Target, a helix-turn-helix domain-containing protein: MRILLLGRMPSQKVSGLRGSLQAAADRLWTVEDVSAFLGVPVGTLYQWRHRRIGPPAAKVGRHLRYDPVAVRTWLTEQAA

Starting minibinder: EEEDPSGPEWDRRMFRAMKRIAREVRRLVRAGEYDRAAERLMIFRVNRRIYEKLKAEEAAEAAAQ

Here is the predicted structure of the unmutated complex.
């Protein structure tokens, strides 16, 4: 079978999966987006995360990402 | 009228940031943007509460030394 002559699997399937993962990640906020939304410096967000307070964040690669829905939910819970 | 308090650089930045939000709330109210003003006011109050909590924790840590 010489399908391997073209090398690894065609990128079409990988591109489709990668496109879906990138679309989901693109809906997330960066630390700069949250900084602008909450009106706090980026350094403050890092301090809050270190102290295990502040809005929930996840690492995507080496970057922090925030779900905007989770940020707004967190904000409402803090205000209650 | 208010001046930044003496302290670490991050304290001054946070103090200025909270003042900026407070001015934004006033601007939105004057413009009749009440829903936006209410959201910014809620954010200001949450930020202030967290800031005060951290300052209290820092003071308690210093007293324990």
């Amino acid at each position: 079978m010489r399908i391997l002559l073209l090398g690894r699997m065609p990128s079409q399937k990988v591109s489709g999966l990668r496109g879906s993962l990138q679309a989901a990640a693109d809906r997330l906020w960066t630390v700069e987006d949250v900084s602008a939304f909450l009106g706090v410096p980026v350094g403050t967000l890092y301090q809050w995360r270190h102290r295990r307070i502040g809005p929930p964040a996840a690492k995507v690669g080496r970057h922090l990402r925030y779900d905007p829905v989770a940020v707004r939910t967190w904000l409402t819970e803090q205000a209650a | 009228e208010e001046e930044d308090p003496s302290g670490p650089e991050w304290d001054r930045r946070m103090f200025r940031a909270m003042k900026r939000i407070a001015r934004e709330v006033r601007r939105l109210v004057r413009a009749g943007e009440y829903d936006r003003a209410a959201e910014r006011l809620m954010i200001f109050r949450v930020n202030r509460r967290i800031y005060e909590k951290l300052k209290a924790e820092e003071a308690a840590e210093a007293a324990a030394q």

All structures and binding outcomes here are computed, not measured.

## Mutant 1

Q: The binder's Arg13 grazes target Pro41, its Val46 rests on target Leu75, Gln78 and Ala79, and its Glu57 forms a salt bridge with target Arg51. Does R13E+V46I+E57Y reduce its hold?

A: Yes, the predicted hold is greatly reduced. No reliable pose emerges. Losing the salt bridge or crowding position 46 could contribute, but the swaps cannot be separated.

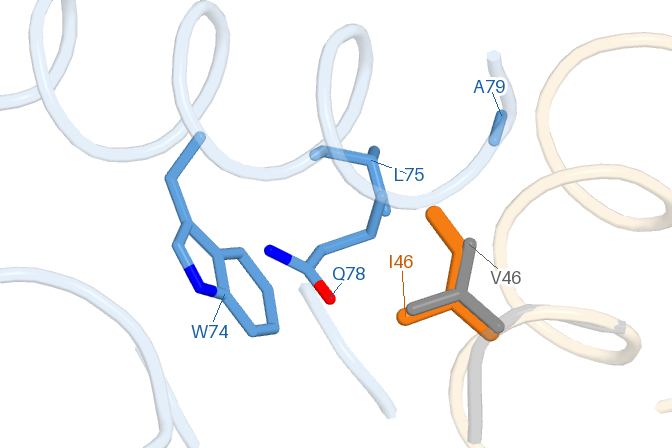
V46I overlaid on the earlier pose near target Leu75, Gln78 and Ala79, with the old side chain gray, the new orange and target residues blue. In every panel, a dashed line is a polar contact in that particular model; a bond that most other predictions lack is treated as absent in the text.

## Mutant 2

Q: Binder Met14 touches target Val40, binder Ile21 meets target Gly39, and binder Ile43 sits against target Phe37, Leu38 and Leu75. Would binding be better or worse after M14V+I21A+I43H?

A: Far worse, the prediction says, and the binder's placement is uncertain. Two side chains shrink while polar histidine faces a hydrophobic patch, which plausibly weakens packing.

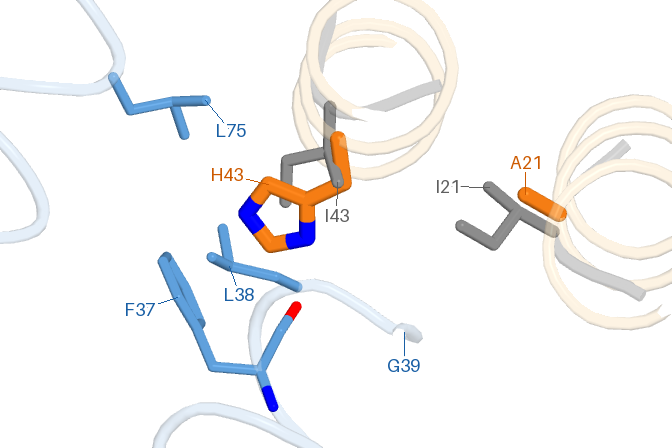
I43H and I21A overlaid on the earlier pose, beside target Phe37, Leu38, Gly39 and Leu75.

## Mutant 3

Q: Binder Ala17 skims target Gly39 and Pro41, binder Ile43 covers the target's Phe37 patch, and binder Glu57 pairs with target Arg51. If built, would A17P+I43A+E57W beat the working design?

A: Probably not; it is expected to fall far short. The complex cannot be modelled with confidence. Proline may distort the first helix, alanine may leave the patch uncovered, and tryptophan cannot form the salt bridge.

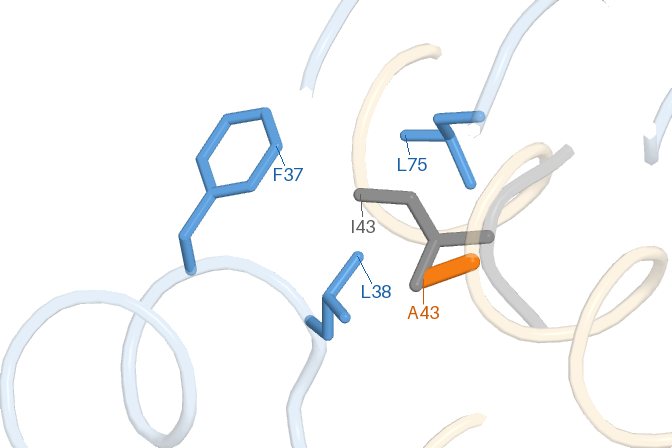
I43A with target Phe37, Leu38 and Leu75.

## Mutant 4

Q: Binder Arg49 hydrogen-bonds to the backbone of target Gln78, binder Ile50 leans on target Trp48 and Trp74, and binder Glu58 brushes target Gln47 and Arg51. Is it true that R49S+I50F+E58K binds more poorly than the working design?

A: Yes, predicted binding is much poorer, with no trustworthy pose. Serine is probably too short for the hydrogen bond, and phenylalanine may fit badly against the tryptophans.

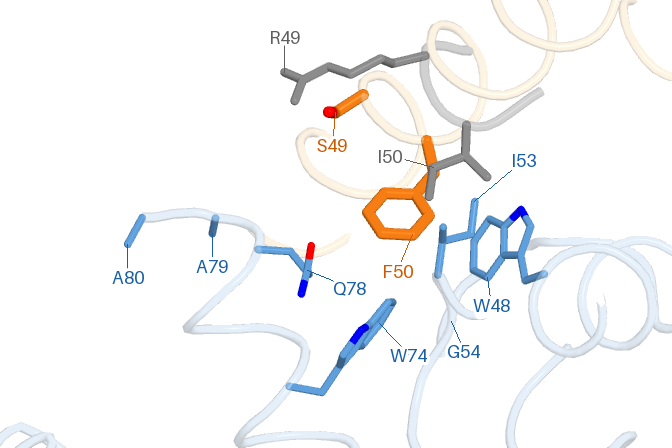
I50F and R49S with target Trp48, Trp74 and Gln78.

## Mutant 5

Q: Binder Met42 and Val46 share target Leu75 and Ala79, while binder Asn47 hydrogen-bonds to the backbone of target Leu38 and touches target Val40. Should I prioritize M42R+V46I+N47E?

A: No, deprioritize it; computed binding falls sharply. The new contacts are unresolved. Two charges arrive at a largely nonpolar surface, and glutamate lacks asparagine's hydrogen-bond donor, so either effect could be costly.

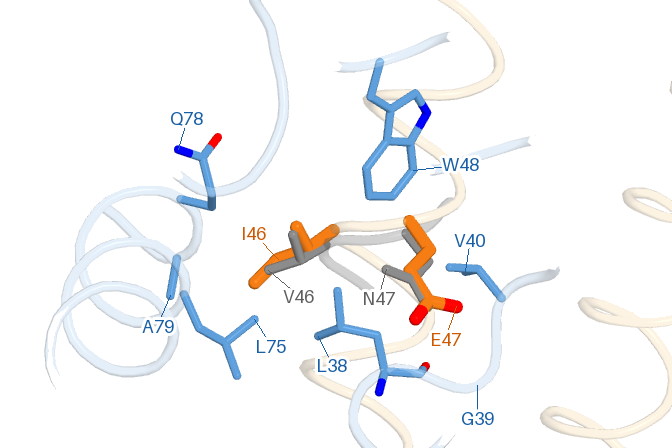
V46I and N47E with target Leu38, Val40, Leu75 and Ala79.

## Mutant 6

Q: Binder Arg13 just reaches target Pro41, binder Met14 lies on target Val40, and binder Asn47 bonds to the target's Leu38 backbone. Suppose someone swaps in R13I+M14F+N47R. Is that an upgrade?

A: No, a large predicted downgrade, without a dependable binding arrangement. Arginine may be too long to reproduce asparagine's bond, though no single swap can be blamed.

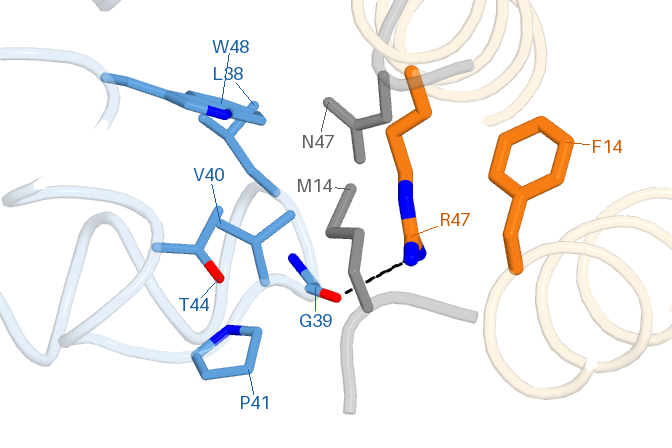
N47R and M14F with target Leu38, Val40 and Pro41.

## Mutant 7

Q: Binder Glu2, in a loop, has no lasting target contact; binder Ala17 grazes target Gly39 and Pro41, and binder Ile21 rests on that glycine. Does E2R+A17G+I21V loosen the binder's hold?

A: No, the modelled hold becomes firmer, and this is now the working design. Binder Arg2 lies against target Tyr46, while binder Gly17 and Val21 only brush the target around Gly39. The added contact may help, or smaller side chains may let the first helix settle more comfortably.

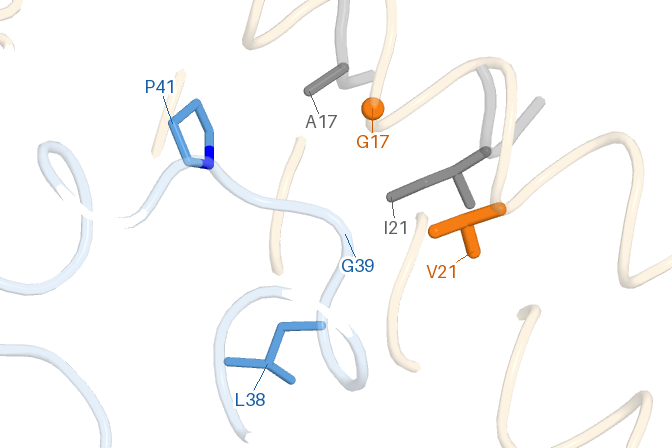
I21V and A17G with target Leu38, Gly39 and Pro41.

## Mutant 8

Q: Binder Glu3 has no regular target partner, binder Val46 meets target Leu75, Gln78 and Ala79, and binder Ile50 meets target Trp48 and Trp74. Would E3H+V46I+I50F bind better or worse?

A: Much worse, by prediction, and no convincing pose is found. Both interface swaps add bulk on neighboring helical turns, suggesting that space here is limited.

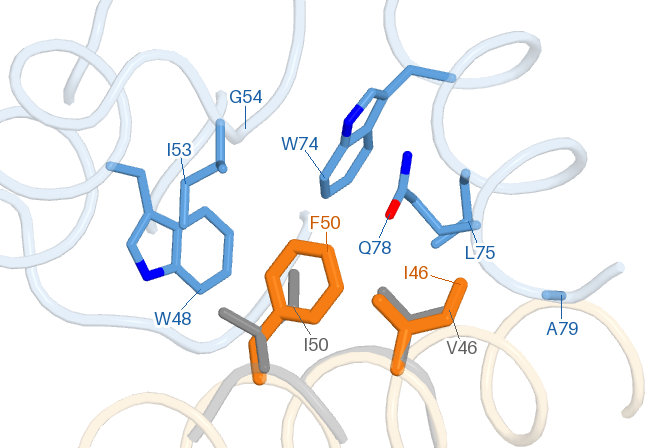
I50F and V46I overlaid on the earlier pose, near target Trp48, Trp74, Leu75 and Gln78.

## Mutant 9

Q: Binder Glu39 touches target Phe37 and pairs with target Arg72, binder Asn47 bonds to the target's Leu38 backbone, and binder Glu57 pairs with target Arg51. Assuming E39D+N47D+E57H were built, would it outdo the working design?

A: Probably not; computed binding falls far short, and the docking is uncertain. All three polar links may suffer: binder Asp39 has less reach, Asp47 lacks an amide donor, and His57 has no negative charge.

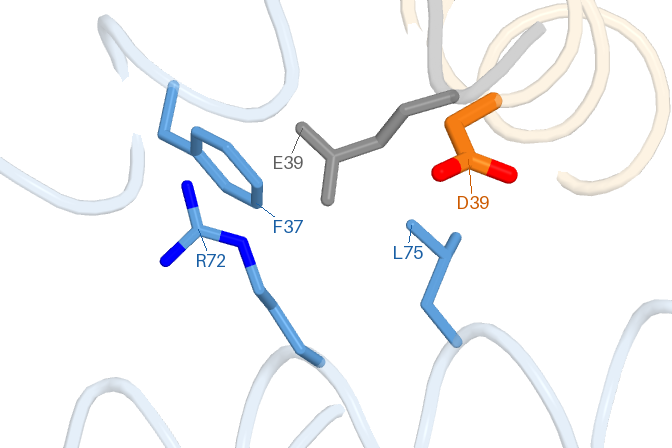
E39D overlaid on the earlier pose, with target Phe37, Arg72 and Leu75.

## Mutant 10

Q: Binder Met14 sits against target Val40 and Pro41. A colleague thinks M14F binds more poorly than the working design. Is that so?

A: No, it is predicted to bind more strongly and becomes the working design. Binder Phe14 keeps the contact with target Val40 but not Pro41. The contacts alone do not explain the gain; perhaps a rigid ring covers the valine better than flexible methionine.

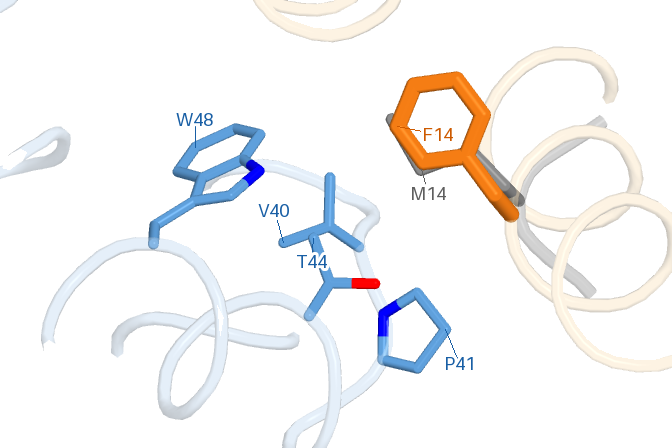
M14F with target Val40, Pro41, Thr44 and Trp48.

## Mutant 11

Q: Binder Gly7 makes no consistent target contact, binder Arg49 bonds to the target's Gln78 backbone, and binder Leu54 lies along target Arg51. Should G7L+R49K+L54I be a priority?

A: Yes; predicted binding rises, and all three swaps join the working design. Binder Lys49 keeps the backbone bond, binder Ile54 touches target Gln47 as well as Arg51, and binder Val46 gains target Trp74. Binder Leu7 finds no steady partner, so better seating of the second helix is a plausible reason.

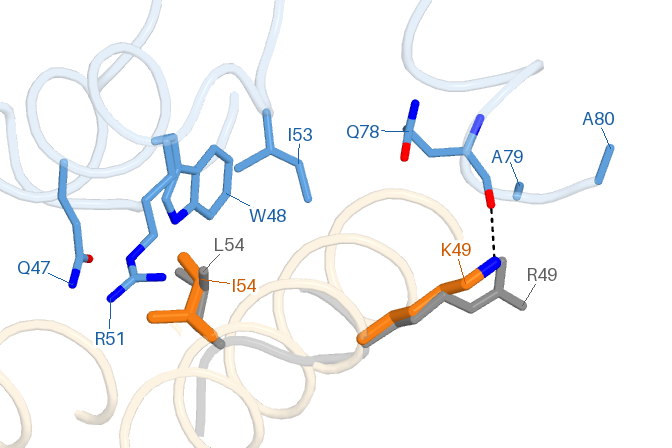
L54I and R49K with target Gln47, Arg51 and Gln78.

## Mutant 12

Q: Binder Phe14 covers target Val40, binder Val29 has no persistent target contact, and binder Ile54 meets target Gln47 and Arg51. Would swapping in F14M+V29T+I54L be an upgrade?

A: No, a predicted downgrade. Binder Met14 touches target Val40, Pro41 and Thr44, binder Trp10 bonds to that threonine, and binder Leu54 trades target Gln47 for Ile53. However, binder Ile50 and Lys53 lose target Ile53, and binder Glu61 loses its salt bridge to target Arg51. These losses seem to outweigh the gains.

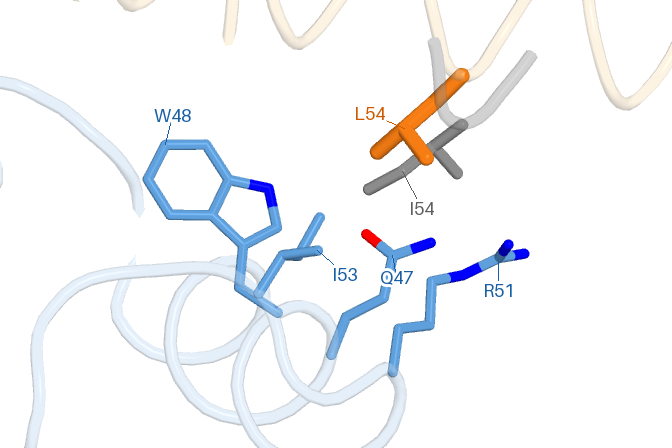
I54L with target Gln47, Arg51 and Ile53.

## Mutant 13

Q: Binder Val46 nestles among target Trp74, Leu75, Gln78 and Ala79. Does V46I alone weaken the hold?

A: Yes, the computed hold is reduced. Binder Ile46 keeps these partners except Trp74, while binder Glu39 loses target Phe37 and binder Met42 loses target Leu75. One extra carbon apparently props the helix away from the surface.

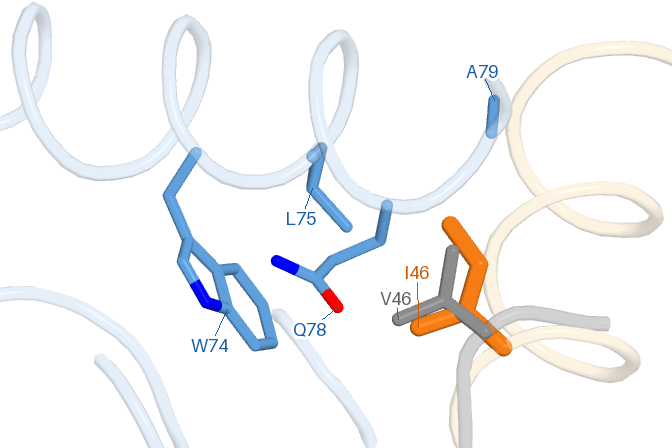
V46I with target Trp74, Leu75, Gln78 and Ala79.

## Mutant 14

Q: Binder Arg13 skims target Pro41, binder Glu39 engages target Phe37 and Arg72, and binder Ile50 contacts target Trp48, Ile53 and Trp74. Is binding better or worse after R13F+E39F+I50F?

A: Far worse in the prediction, which leaves the pose in doubt. Phenylalanine cannot form the salt bridge to target Arg72. Every mutant with I50F so far fares badly, hinting at crowding, but other swaps always accompany it.

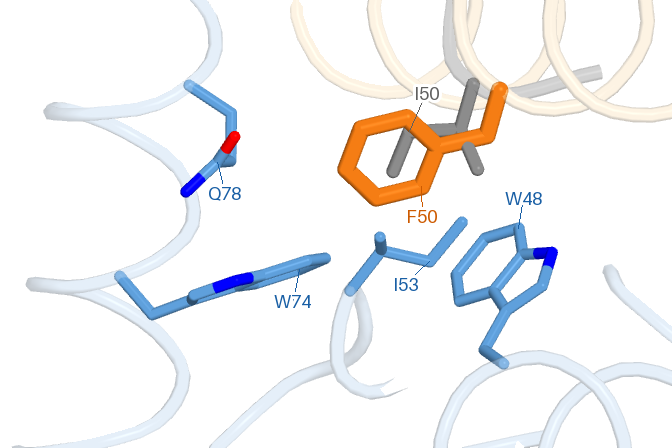
I50F with target Trp48, Ile53 and Trp74.

## Mutant 15

Q: Binder Phe14 rests on target Val40, binder Glu39 meets target Phe37 and Arg72, and binder Glu58 lightly touches target Gln47 and Arg51. Would F14H+E39D+E58R, once built, beat the working design?

A: Probably not; it is predicted to trail by a wide margin. Binder His14 and Asp39 lose steady contact with the target, and binder Arg58 puts positive charge beside target Arg51. Binder Val46, Lys53 and Ile54 also lose packing. Lost anchors and repulsion probably combine.

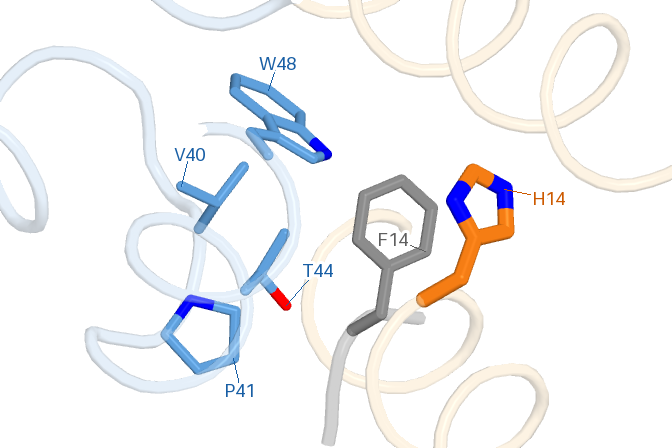
F14H with target Val40, Pro41, Thr44 and Trp48.

## Mutant 16

Q: Binder Arg40 hydrogen-bonds to the backbone of target Phe37. Does R40W bind more poorly than the working design, as my colleague thinks?

A: Yes, modelled binding is far poorer, and no credible pose remains. This lone swap suggests that the backbone bond is important, that tryptophan is too bulky here, or both.

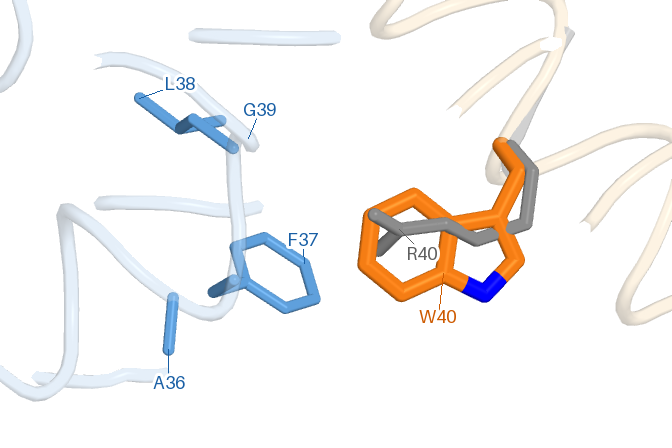
R40W overlaid on the earlier pose, with target Ala36, Phe37, Leu38 and Gly39.

## What the predictions favor

Mutant 11 is the best design. It carries E2R+G7L+M14F+A17G+I21V+R49K+L54I and is predicted to bind far better than the start.

Final sequence: EREDPSLPEWDRRFFRGMKRVAREVRRLVRAGEYDRAAERLMIFRVNRKIYEKIKAEEAAEAAAQ

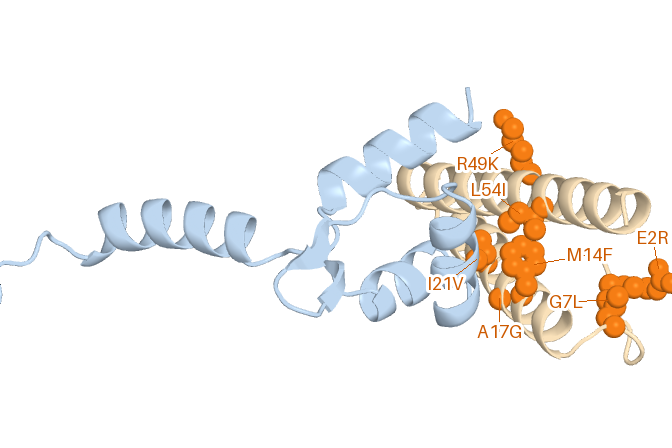
The final complex, target pale blue and binder pale orange, with side chains that differ from the start as orange spheres.

The predictions favor a closely fitted hydrophobic stripe on the binder's second helix: Met42, Ile43, Val46 and Ile50 cover target Phe37, Leu38, Trp48, Trp74, Leu75 and Ala79. Single swaps support valine over isoleucine at binder position 46, and phenylalanine over methionine at 14, facing target Val40. Binder Arg2, Ile54 and the small residues at 17 and 21 have support only in combinations.

Around that stripe, the favored design keeps hydrogen-bond donors at binder positions 40, 47 and 49 for the target backbone, and glutamates at 39, 57 and 61 for target Arg72 and Arg51. The predictions argue against tryptophan at binder position 40 and extra bulk at 46. Less directly, they discourage phenylalanine at 50, small or polar residues at 43, charge at 47, replacing the glutamates at 39 and 57, and positive charge near target Arg51.